User: Which surface of this Hpt domain-containing protein from Arthrobacter does the nanobody cover?

Target sequence: MIDYAIESLPLYSPGTLKDLERELENPEACNAFVQISIGMWDQRFYRLSRAAEDRDERLLMDVILSIESSSRMLGLLQLAALAGVLKTRLKHQDLDGVVGLLPSLEQCGTRSMRELQAAYPA

Starting nanobody: EVQLVESGGGLVQPGGSLTLSCAASGSTSGIKIMAWYRQAPGKKRELVAGITNAGLSDYMDSVKGRFTISRDNAKNSVYLQMNSLRAEDTAVYYCAASLTLNSGEQYWGQGTLVTVSS

Predicted structure:
């Protein structure tokens, strides 16, 4: 049920980054920022997985919050929403629920970064 | 050709501070991204922070609020201010420069060792 609602959101919505491009008067800088953000995804997910394995709830929350905030800034609406679900489950001390969603989060993040990379070729 | 030279590493107590510097020389006009990576013994190299030529920056989650990346375009230099250092920050820190993070146009420095030890 929750997965269906999230799956109906766009993986990538360009509005936020288009506003940033307009502000900067330097579209190469916006592309460079996107590349930094794409480059961080694999290590963010790895750190999240390690924190879950270690049951380190503070680190889990830190990484989840980072994913949620960076996703909103980049226009990655599905990823931001899914990170919000993980955040809520962790606040309710449902660590097993968080662990169970990690494969979905990984898939969503990977697909989101492909969409973003297509919009901002390296 | 771009050459990168890091400096500023050393031994520091937990809670201490260090500033790393990286000076770029050579054909530097095409550099769009400068970044700091680190590699702890037995671990994979990880991106710590990156900064664009317009000053936009991002950080790995574990260093947010403690580390600040900055860039002086006139000096072709990038800096990493590291505050509230922890034992887990111990690593060799590498400066990198690229148009993108792809392997074809990425240049690396020699690394500078940071040791945080009580």
């Amino acid at each position: 049920m929750i997965d269906y609602a999230i799956e109906s959101l766009p993986l990538y919505s360009p509005g936020t980054l288009k506003d940033l491009e307009r502000e900067l008067e330097n579209p190469e800088a916006c592309n460079a920022f996107v590349q930094i953000s794409i480059g961080m995804w694999d290590q963010r997910f790895y750190r999240l997985s390690r924190a879950a394995e270690d049951r380190d709830e503070r680190l889990l929350m830190d990484v989840i919050l980072s994913i949620e905030s960076s996703s909103r800034m980049l226009g990655l609406l599905q990823l931001a929403a899914l990170a919000g679900v993980l955040k809520t489950r962790l606040k309710h001390q449902d660590l097993d629920g968080v662990v169970g969603l990690l494969p979905s989060l990984e898939q969503c993040g990977t697909r989101s970064m492909r969409e973003l990379q297509a919009a901002y070729p390296a | 050709e771009v050459q990168l030279v890091e400096s500023g590493g050393g031994l520091v107590q937990p809670g201490g501070s260090l500033t790393l510097s990286c000076a770029a020389s050579g054909s530097t006009s095409g550099i769009k991204i400068m970044a700091w990576y680190r590699q702890a013994p037995g671990k994979k190299r990880e991106l710590v922070a990156g900064i664009t030529n317009a000053g936009l920056s991002d950080y790995m989650d574990s260093v947010k609020g403690r580390f600040t990346i900055s860039r002086d375009n006139a000096k072709n230099s990038v800096y990493l201010q590291m505050n509230s250092l922890r034992a887990e920050d111990t690593a060799v820190y590498y400066c990198a420069a690229s148009l993108t993070l792809n392997s074809g146009e990425q240049y690396w420095g020699q690394g500078t060792l940071v040791t945080v030890s009580s």

Model: It covers a mostly helical face, running from the target's Glu28 across the nonpolar Ala32, Phe33, Ile36 and Met40 to Arg44 and Arg47. All structures and binding outcomes here are computed, not measured. Residues are numbered sequentially along each chain, without an antibody scheme. Each candidate is built on the best design so far, the baseline, and compared with it.

User: In the binder's CDR2, Leu56 rests against the target's Phe33. Is the Leu56 to Val candidate worse at binding than the baseline?

Model: Yes, it is predicted to be worse. It has no reliable modelled placement, so its contacts are unknown. Valine is shorter and may not reach the aromatic ring as leucine does.

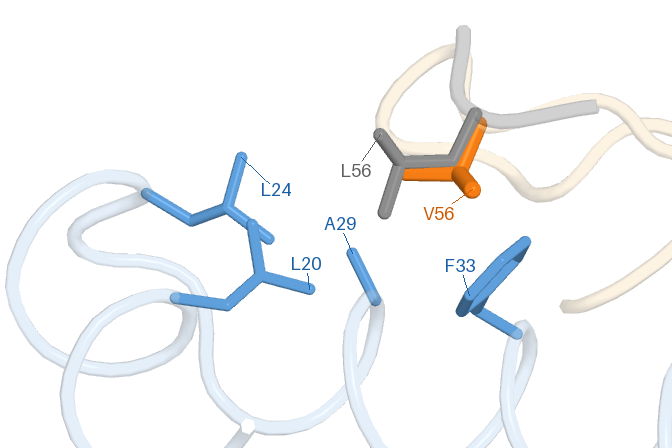
Leu56 to Val laid onto the baseline pose, with the old side chain gray, the new one orange, and target residues Leu20, Leu24, Ala29 and Phe33 blue. Here and below, any dashes link polar atoms that lie close in one sampled model; some don't hold up in repeat predictions, and the text doesn't count them.

User: The binder's Thr52, also in CDR2, lies against the target's Ala32 and Phe33. Does binding get worse or better with Thr52 to Val?

Model: Worse, the predictions suggest, and the binding geometry is uncertain. Valine has nearly threonine's shape, so the missing hydroxyl may matter, perhaps for holding the loop in position.

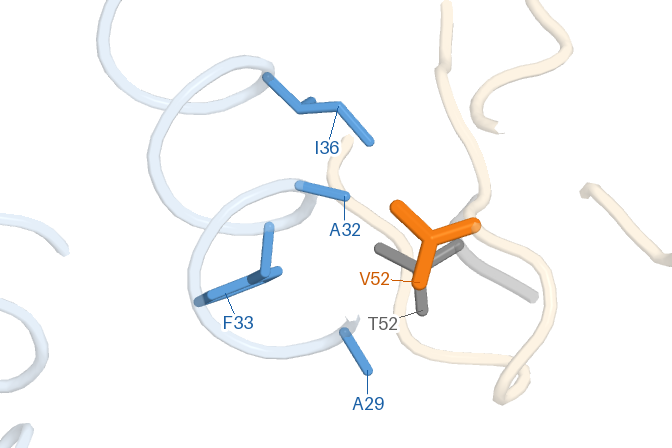
Thr52 to Val beside the target's Ala29, Ala32, Phe33 and Ile36.

User: Asn53 in CDR2 only grazes the target's Asn26 and Ala29. Evaluate Asn53 to Ser against the baseline.

Model: It probably matches the baseline in predicted binding. Serine makes no lasting contact with the target, which suggests that asparagine's light touch contributes little. The swap is not kept.

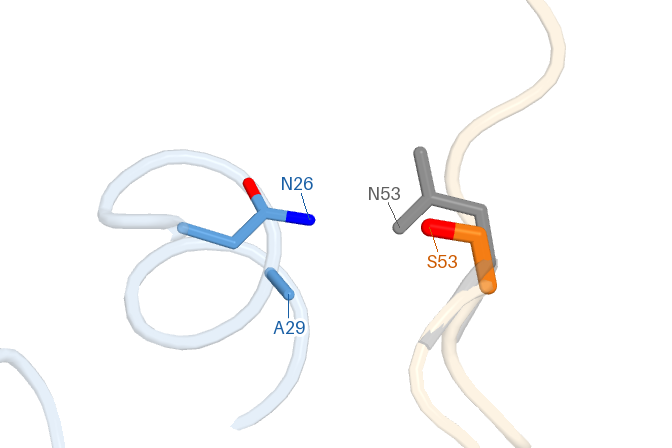
Asn53 to Ser near the target's Asn26 and Ala29.

User: At that same lightly touching position, is Asn53 to Thr worse than the baseline?

Model: No, it is predicted to be better, and Thr53 joins the baseline. It still only brushes the target's Asn26 and Ala29. Elsewhere, the binder's Asn102 gains contact with target Ala122, while its Asp58 leaves target Met40. The local contacts do not explain the gain, though a beta-branched side chain might steady the loop.

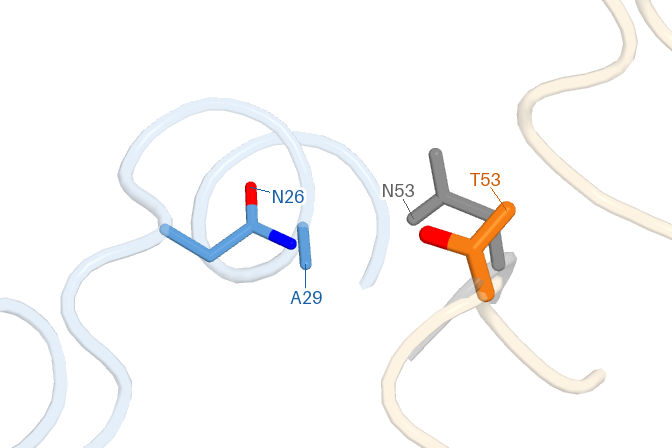
Asn53 to Thr near the target's Asn26 and Ala29.

User: The binder's Leu56 now sits against both Leu24 and Phe33 of the target. Can you tell me whether binding gets worse or better with Leu56 to Tyr?

Model: Much worse, by prediction, with no dependable bound arrangement. Since the smaller valine also loses ground, this nonpolar patch seems to suit leucine's size and shape.

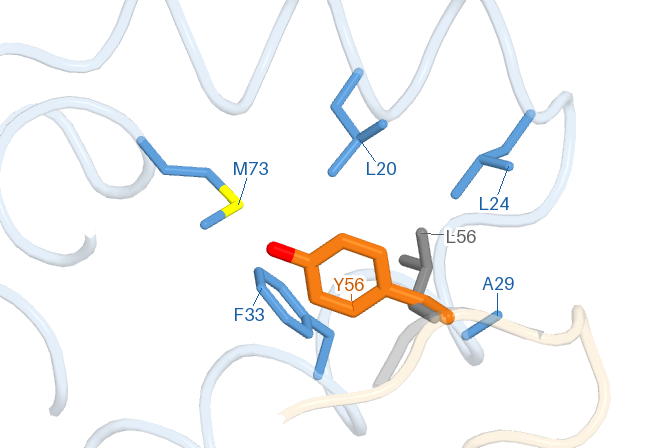
Leu56 to Tyr overlaid on the baseline pose, among the target's Leu20, Leu24, Ala29, Phe33 and Met73.

User: Ser103 in CDR3 has no consistent contact with the target. Evaluate how Ser103 to Leu affects the binder.

Model: It is expected to outperform the baseline by a wide margin, and Leu103 is carried forward. Leucine lightly touches the target's Gln35, Ile36 and Gly39. The binder's Asp58 gains a hydrogen bond to target Ser37, and its Asn102 loses contact with target Ala122. Leucine may shelter the edge of the nonpolar face from water, although such faint contacts hardly explain so large a gain.

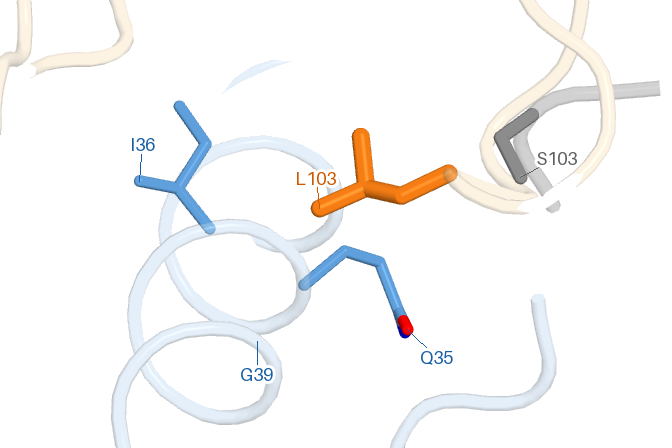
Ser103 to Leu beside the target's Gln35, Ile36 and Gly39.

User: Ser57 in CDR2 just brushes the target's Phe33. Is Ser57 to Ala worse at binding than the baseline?

Model: No, they are predicted to be comparable. Alanine keeps the same faint contact, so the hydroxyl appears to matter little. Ser57 stays.

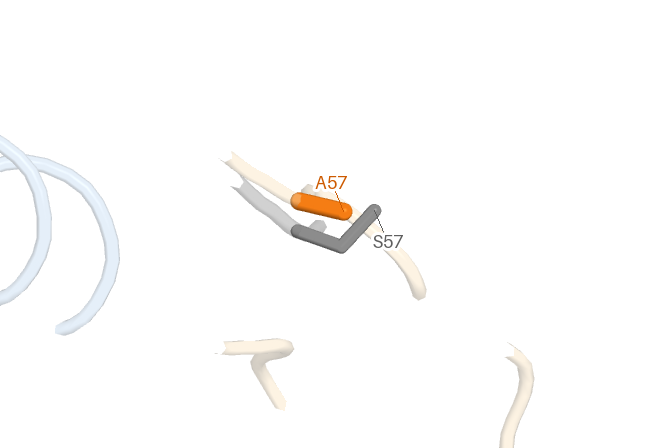
Ser57 to Ala, with no target residue close enough to be drawn.

User: Back at the binder's Thr52, against target Ala32 and Phe33, does binding get worse or better with Thr52 to Arg?

Model: Far worse, according to the prediction, which cannot place the candidate with confidence. A long, charged side chain probably fits poorly against this close, nonpolar stretch of helix.

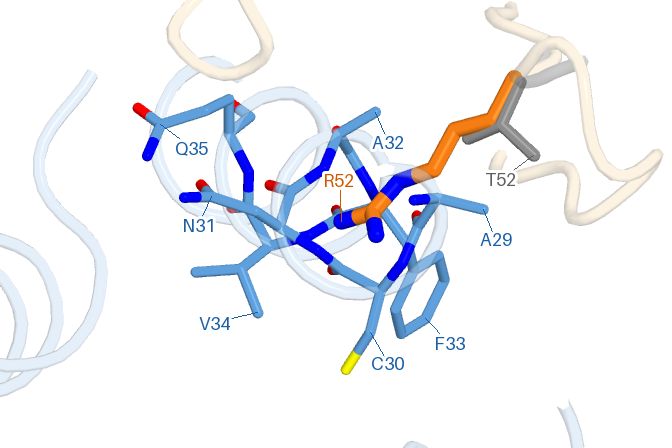
Thr52 to Arg laid onto the baseline pose, along target residues Ala29 through Gln35.

User: Ala54 in CDR2 makes glancing contact with the target's Asn26 and Ala29. Evaluate Ala54 to Tyr.

Model: It probably underperforms the baseline in computed binding. Yet tyrosine presses against both residues and hydrogen-bonds to Asn26, and the binder's Asp58 regains contact with target Met40. These added contacts do not explain the loss; accommodating the large ring may cost more than they return.

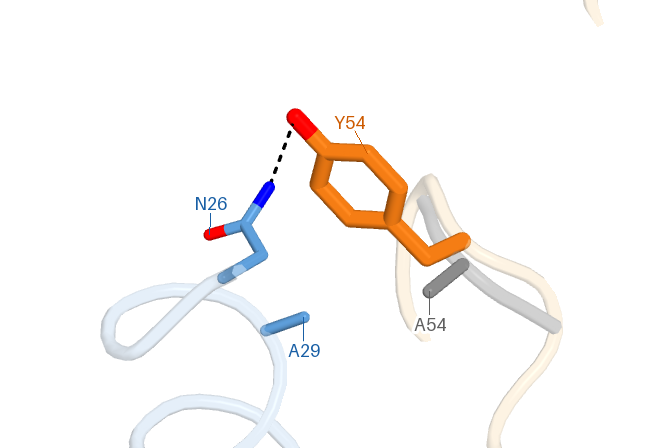
Ala54 to Tyr beside the target's Asn26 and Ala29.

User: Lys32 in CDR1 lies along the target's Glu28 and forms a salt bridge with it. Is Lys32 to Thr worse than the baseline?

Model: Yes, predicted binding is worse. Threonine only skims the target's Glu28 and Ala32. Short and neutral, it cannot supply the salt bridge, which is the likely reason.

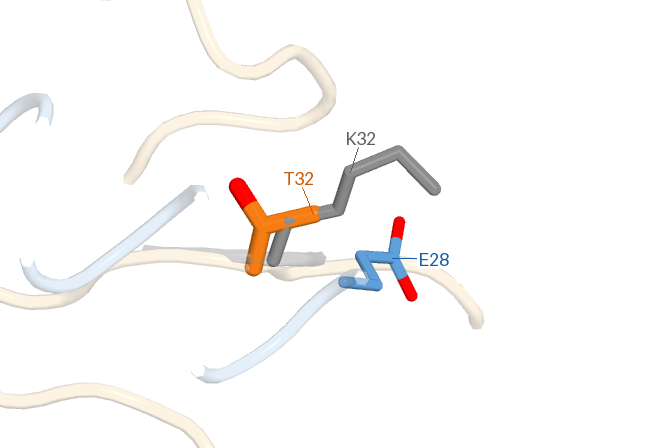
Lys32 to Thr opposite the target's Glu28.

User: Leu101 in CDR3 nestles against the target's Asn31, Ala32 and Ala122. Can you tell me whether Leu101 to Ser makes binding worse or better?

Model: Much worse, the modelling indicates, and no trustworthy pose emerges. Small, polar serine presumably cannot replace the nonpolar bulk that leucine sets among those residues.

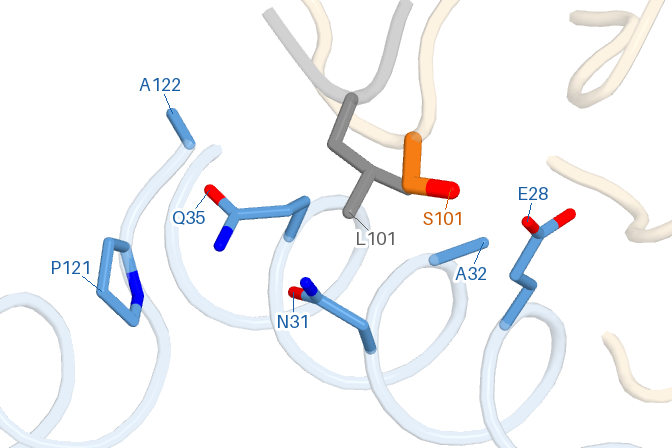
Leu101 to Ser among the target's Glu28, Asn31, Ala32, Gln35, Pro121 and Ala122.

User: Ile33 in CDR1 contacts the target's Ala32 and Ile36. Evaluate Ile33 to Leu against the baseline.

Model: It is expected to underperform. Leucine keeps both partners, while the binder's Leu56 gains contact with target Leu20 and its Asp58 with target Met40. The contacts leave the decline unexplained, though isoleucine's branching may fit the helix more closely.

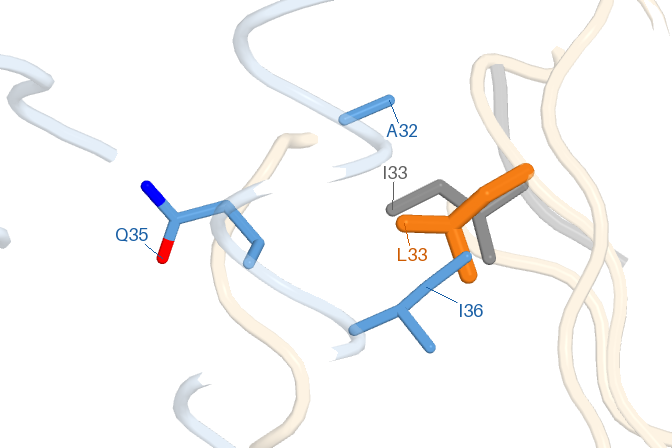
Ile33 to Leu against the target's Ala32, Gln35 and Ile36.

User: Gly50 in CDR2 scarcely meets the target's Ile36. Is Gly50 to Tyr worse at binding than the baseline?

Model: Yes, it is predicted to be far worse, with no well-defined complex. Glycine's lack of a side chain may let the target helix approach closely, leaving no room for a ring.

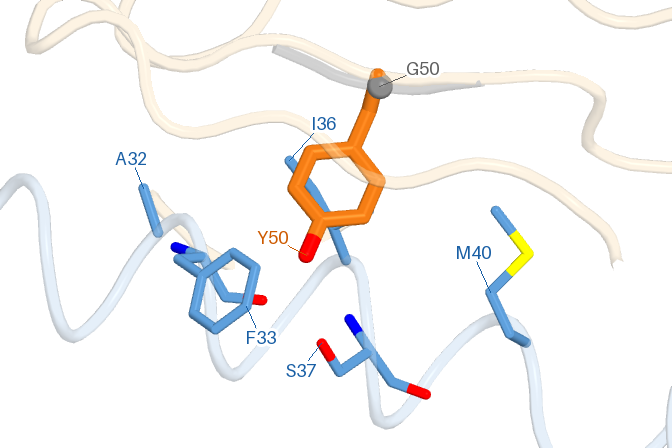
Gly50 to Tyr overlaid on the baseline pose, with the target's Ala32, Phe33, Ile36, Ser37 and Met40.

User: The binder's Ala54 still only grazes target Asn26 and Ala29. Does binding get worse or better with Ala54 to Val?

Model: Better, by prediction, so Val54 enters the baseline. Valine turns the glancing touch on the target's Ala29 into firm contact. Taken with tyrosine's result, this suggests a small gap that a compact nonpolar group fills well.

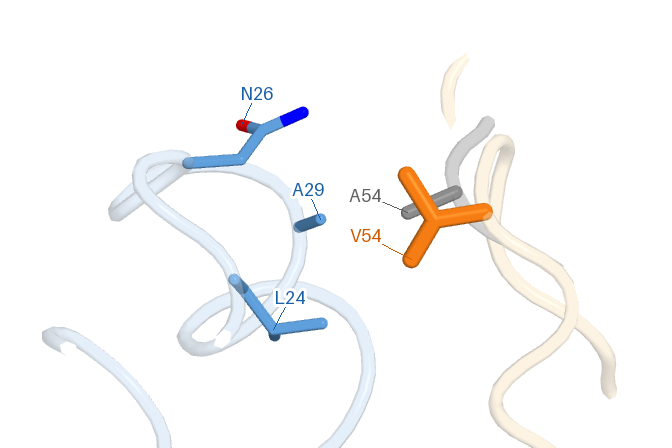
Ala54 to Val near the target's Leu24, Asn26 and Ala29.

User: Evaluate Thr52 to Leu, where the binder's threonine meets target Ala32 and Phe33.

Model: It is expected to fall far below the baseline, and its position on the target is unresolved. Nonpolar character alone seems insufficient here: leucine drops the hydroxyl, as valine does, and also adds bulk.

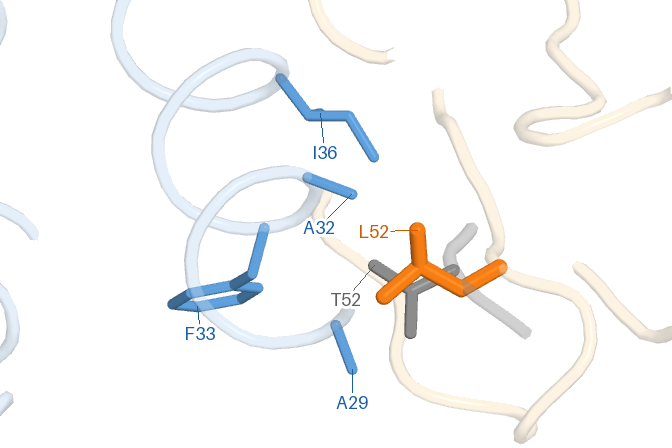
Thr52 to Leu beside the target's Ala29, Ala32, Phe33 and Ile36.

User: Returning to the binder's Leu101, against target Asn31, Ala32 and Ala122, is Leu101 to Asp worse than the baseline?

Model: Yes, far worse in predicted binding. Aspartate contacts the target's Glu28, Asn31 and Ala32 and hydrogen-bonds to Asn31, while the binder's Asn102 picks up target Gln35 and Ala122. Losing nonpolar bulk and putting a negative charge beside Glu28 probably outweigh those gains.

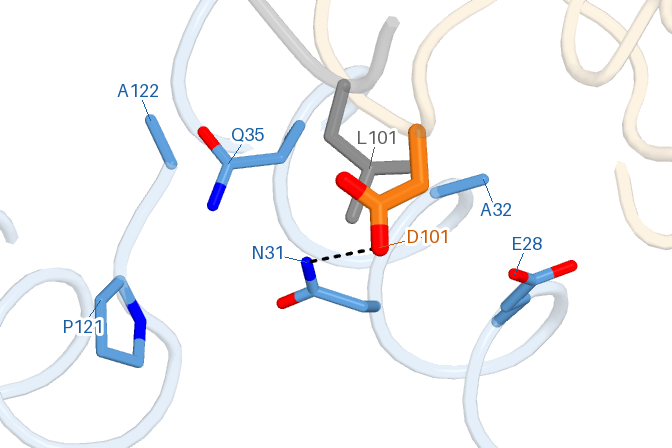
Leu101 to Asp among the target's Glu28, Asn31, Ala32, Gln35, Pro121 and Ala122.

User: For that same leucine, does binding get worse or better with Leu101 to Asn?

Model: Worse, the prediction says. Asparagine also meets the target's Glu28, Asn31 and Ala32, and the binder's Asn102 again reaches target Gln35 and Ala122. The binder's Lys32 loses its close packing against Glu28. The drop is milder than with aspartate or serine, plausibly because asparagine is both neutral and near leucine's size.

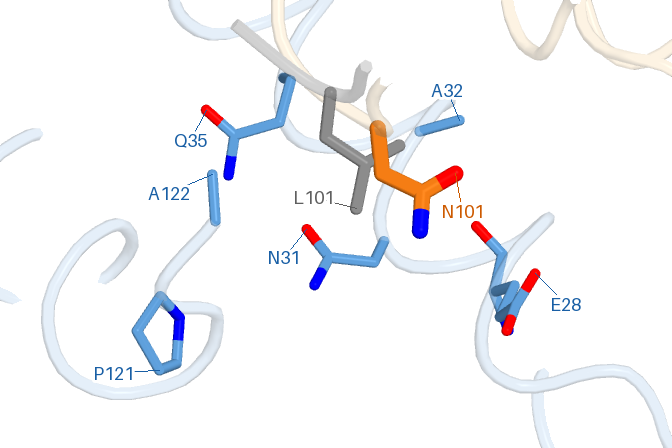
Leu101 to Asn among the target's Glu28, Asn31, Ala32, Gln35, Pro121 and Ala122.

User: The binder's Leu103 skims target Gln35, Ile36 and Gly39. Evaluate Leu103 to Tyr.

Model: It is predicted to underperform the baseline heavily. Tyrosine settles against the target's Ile36, and the binder's Asp58 gains contact with target Met40. Neither change accounts for the loss; perhaps the rigid ring and its polar tip suit this edge less well than leucine.

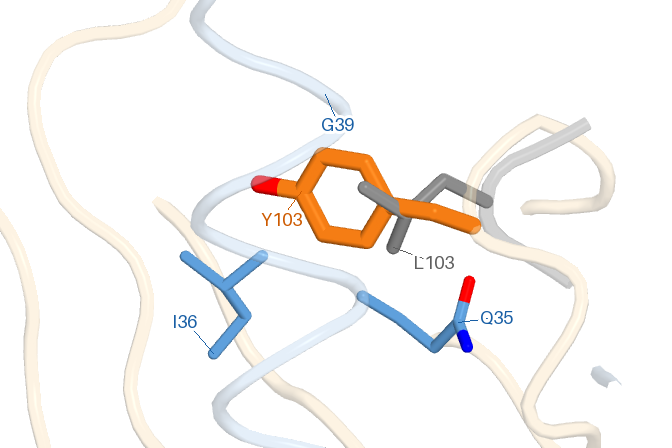
Leu103 to Tyr beside the target's Gln35, Ile36 and Gly39.

User: With the binder's Thr52 still against target Ala32 and Phe33, is Thr52 to Gln worse than the baseline?

Model: Yes, computed binding is far worse. Glutamine touches the target's Ala29, Ala32 and Phe33 and hydrogen-bonds to the Ala29 backbone, but the binder's framework Met60 loses contact with target Arg47. The longer side chain may shift how the nanobody sits, which would fit the large losses with arginine and leucine.

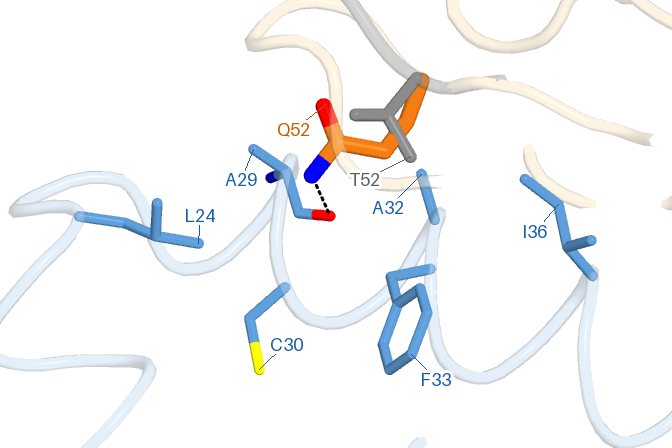
Thr52 to Gln among the target's Leu24, Ala29, Cys30, Ala32, Phe33 and Ile36.

User: Which design comes out best overall?

Model: The one combining Asn53 to Thr, Ala54 to Val and Ser103 to Leu. It is predicted to bind far better than the starting nanobody, and its interface is modelled with confidence.

Final sequence: EVQLVESGGGLVQPGGSLTLSCAASGSTSGIKIMAWYRQAPGKKRELVAGITTVGLSDYMDSVKGRFTISRDNAKNSVYLQMNSLRAEDTAVYYCAASLTLNLGEQYWGQGTLVTVSS

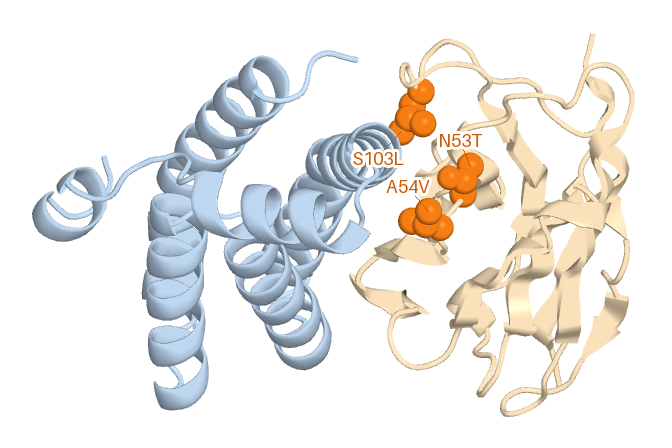
The whole final complex, with the target pale blue, the binder pale orange, and the changed side chains Thr53, Val54 and Leu103 as orange spheres.

User: What does this target want from a binder?

Model: The predictions favor closely sized, mostly aliphatic side chains around the target's Ala29, Ala32, Phe33 and Ile36. On the binder, that means Ile33, Leu56 and Leu101 for packing, a compact Val54, and Leu103 at the edge. They favor keeping Gly50 and the small, hydroxyl-bearing Thr52, and prefer threonine at 53 despite its faint contact.

Polar contacts flank that patch. The binder's Lys32 pairs with target Glu28, and a positive side chain appears useful there. The binder's Asp58 hydrogen-bonds to target Ser37, and its Tyr59 makes a backbone hydrogen bond with target Arg44. From the framework, Leu47 meets target Met40 and Gln43, Met60 rests on target Arg47, and Asp61 forms a salt bridge with that arginine. No swap tests these last five binder positions, so their importance is uncertain.

The predictions disfavor tyrosine at binder positions 50, 54, 56 and 103, longer side chains at 52, and polar residues at 101, particularly small or acidic ones. Even conservative swaps at 33, 52 and 56 lower predicted binding, so fit appears to matter more on this surface than added contacts or hydrogen bonds.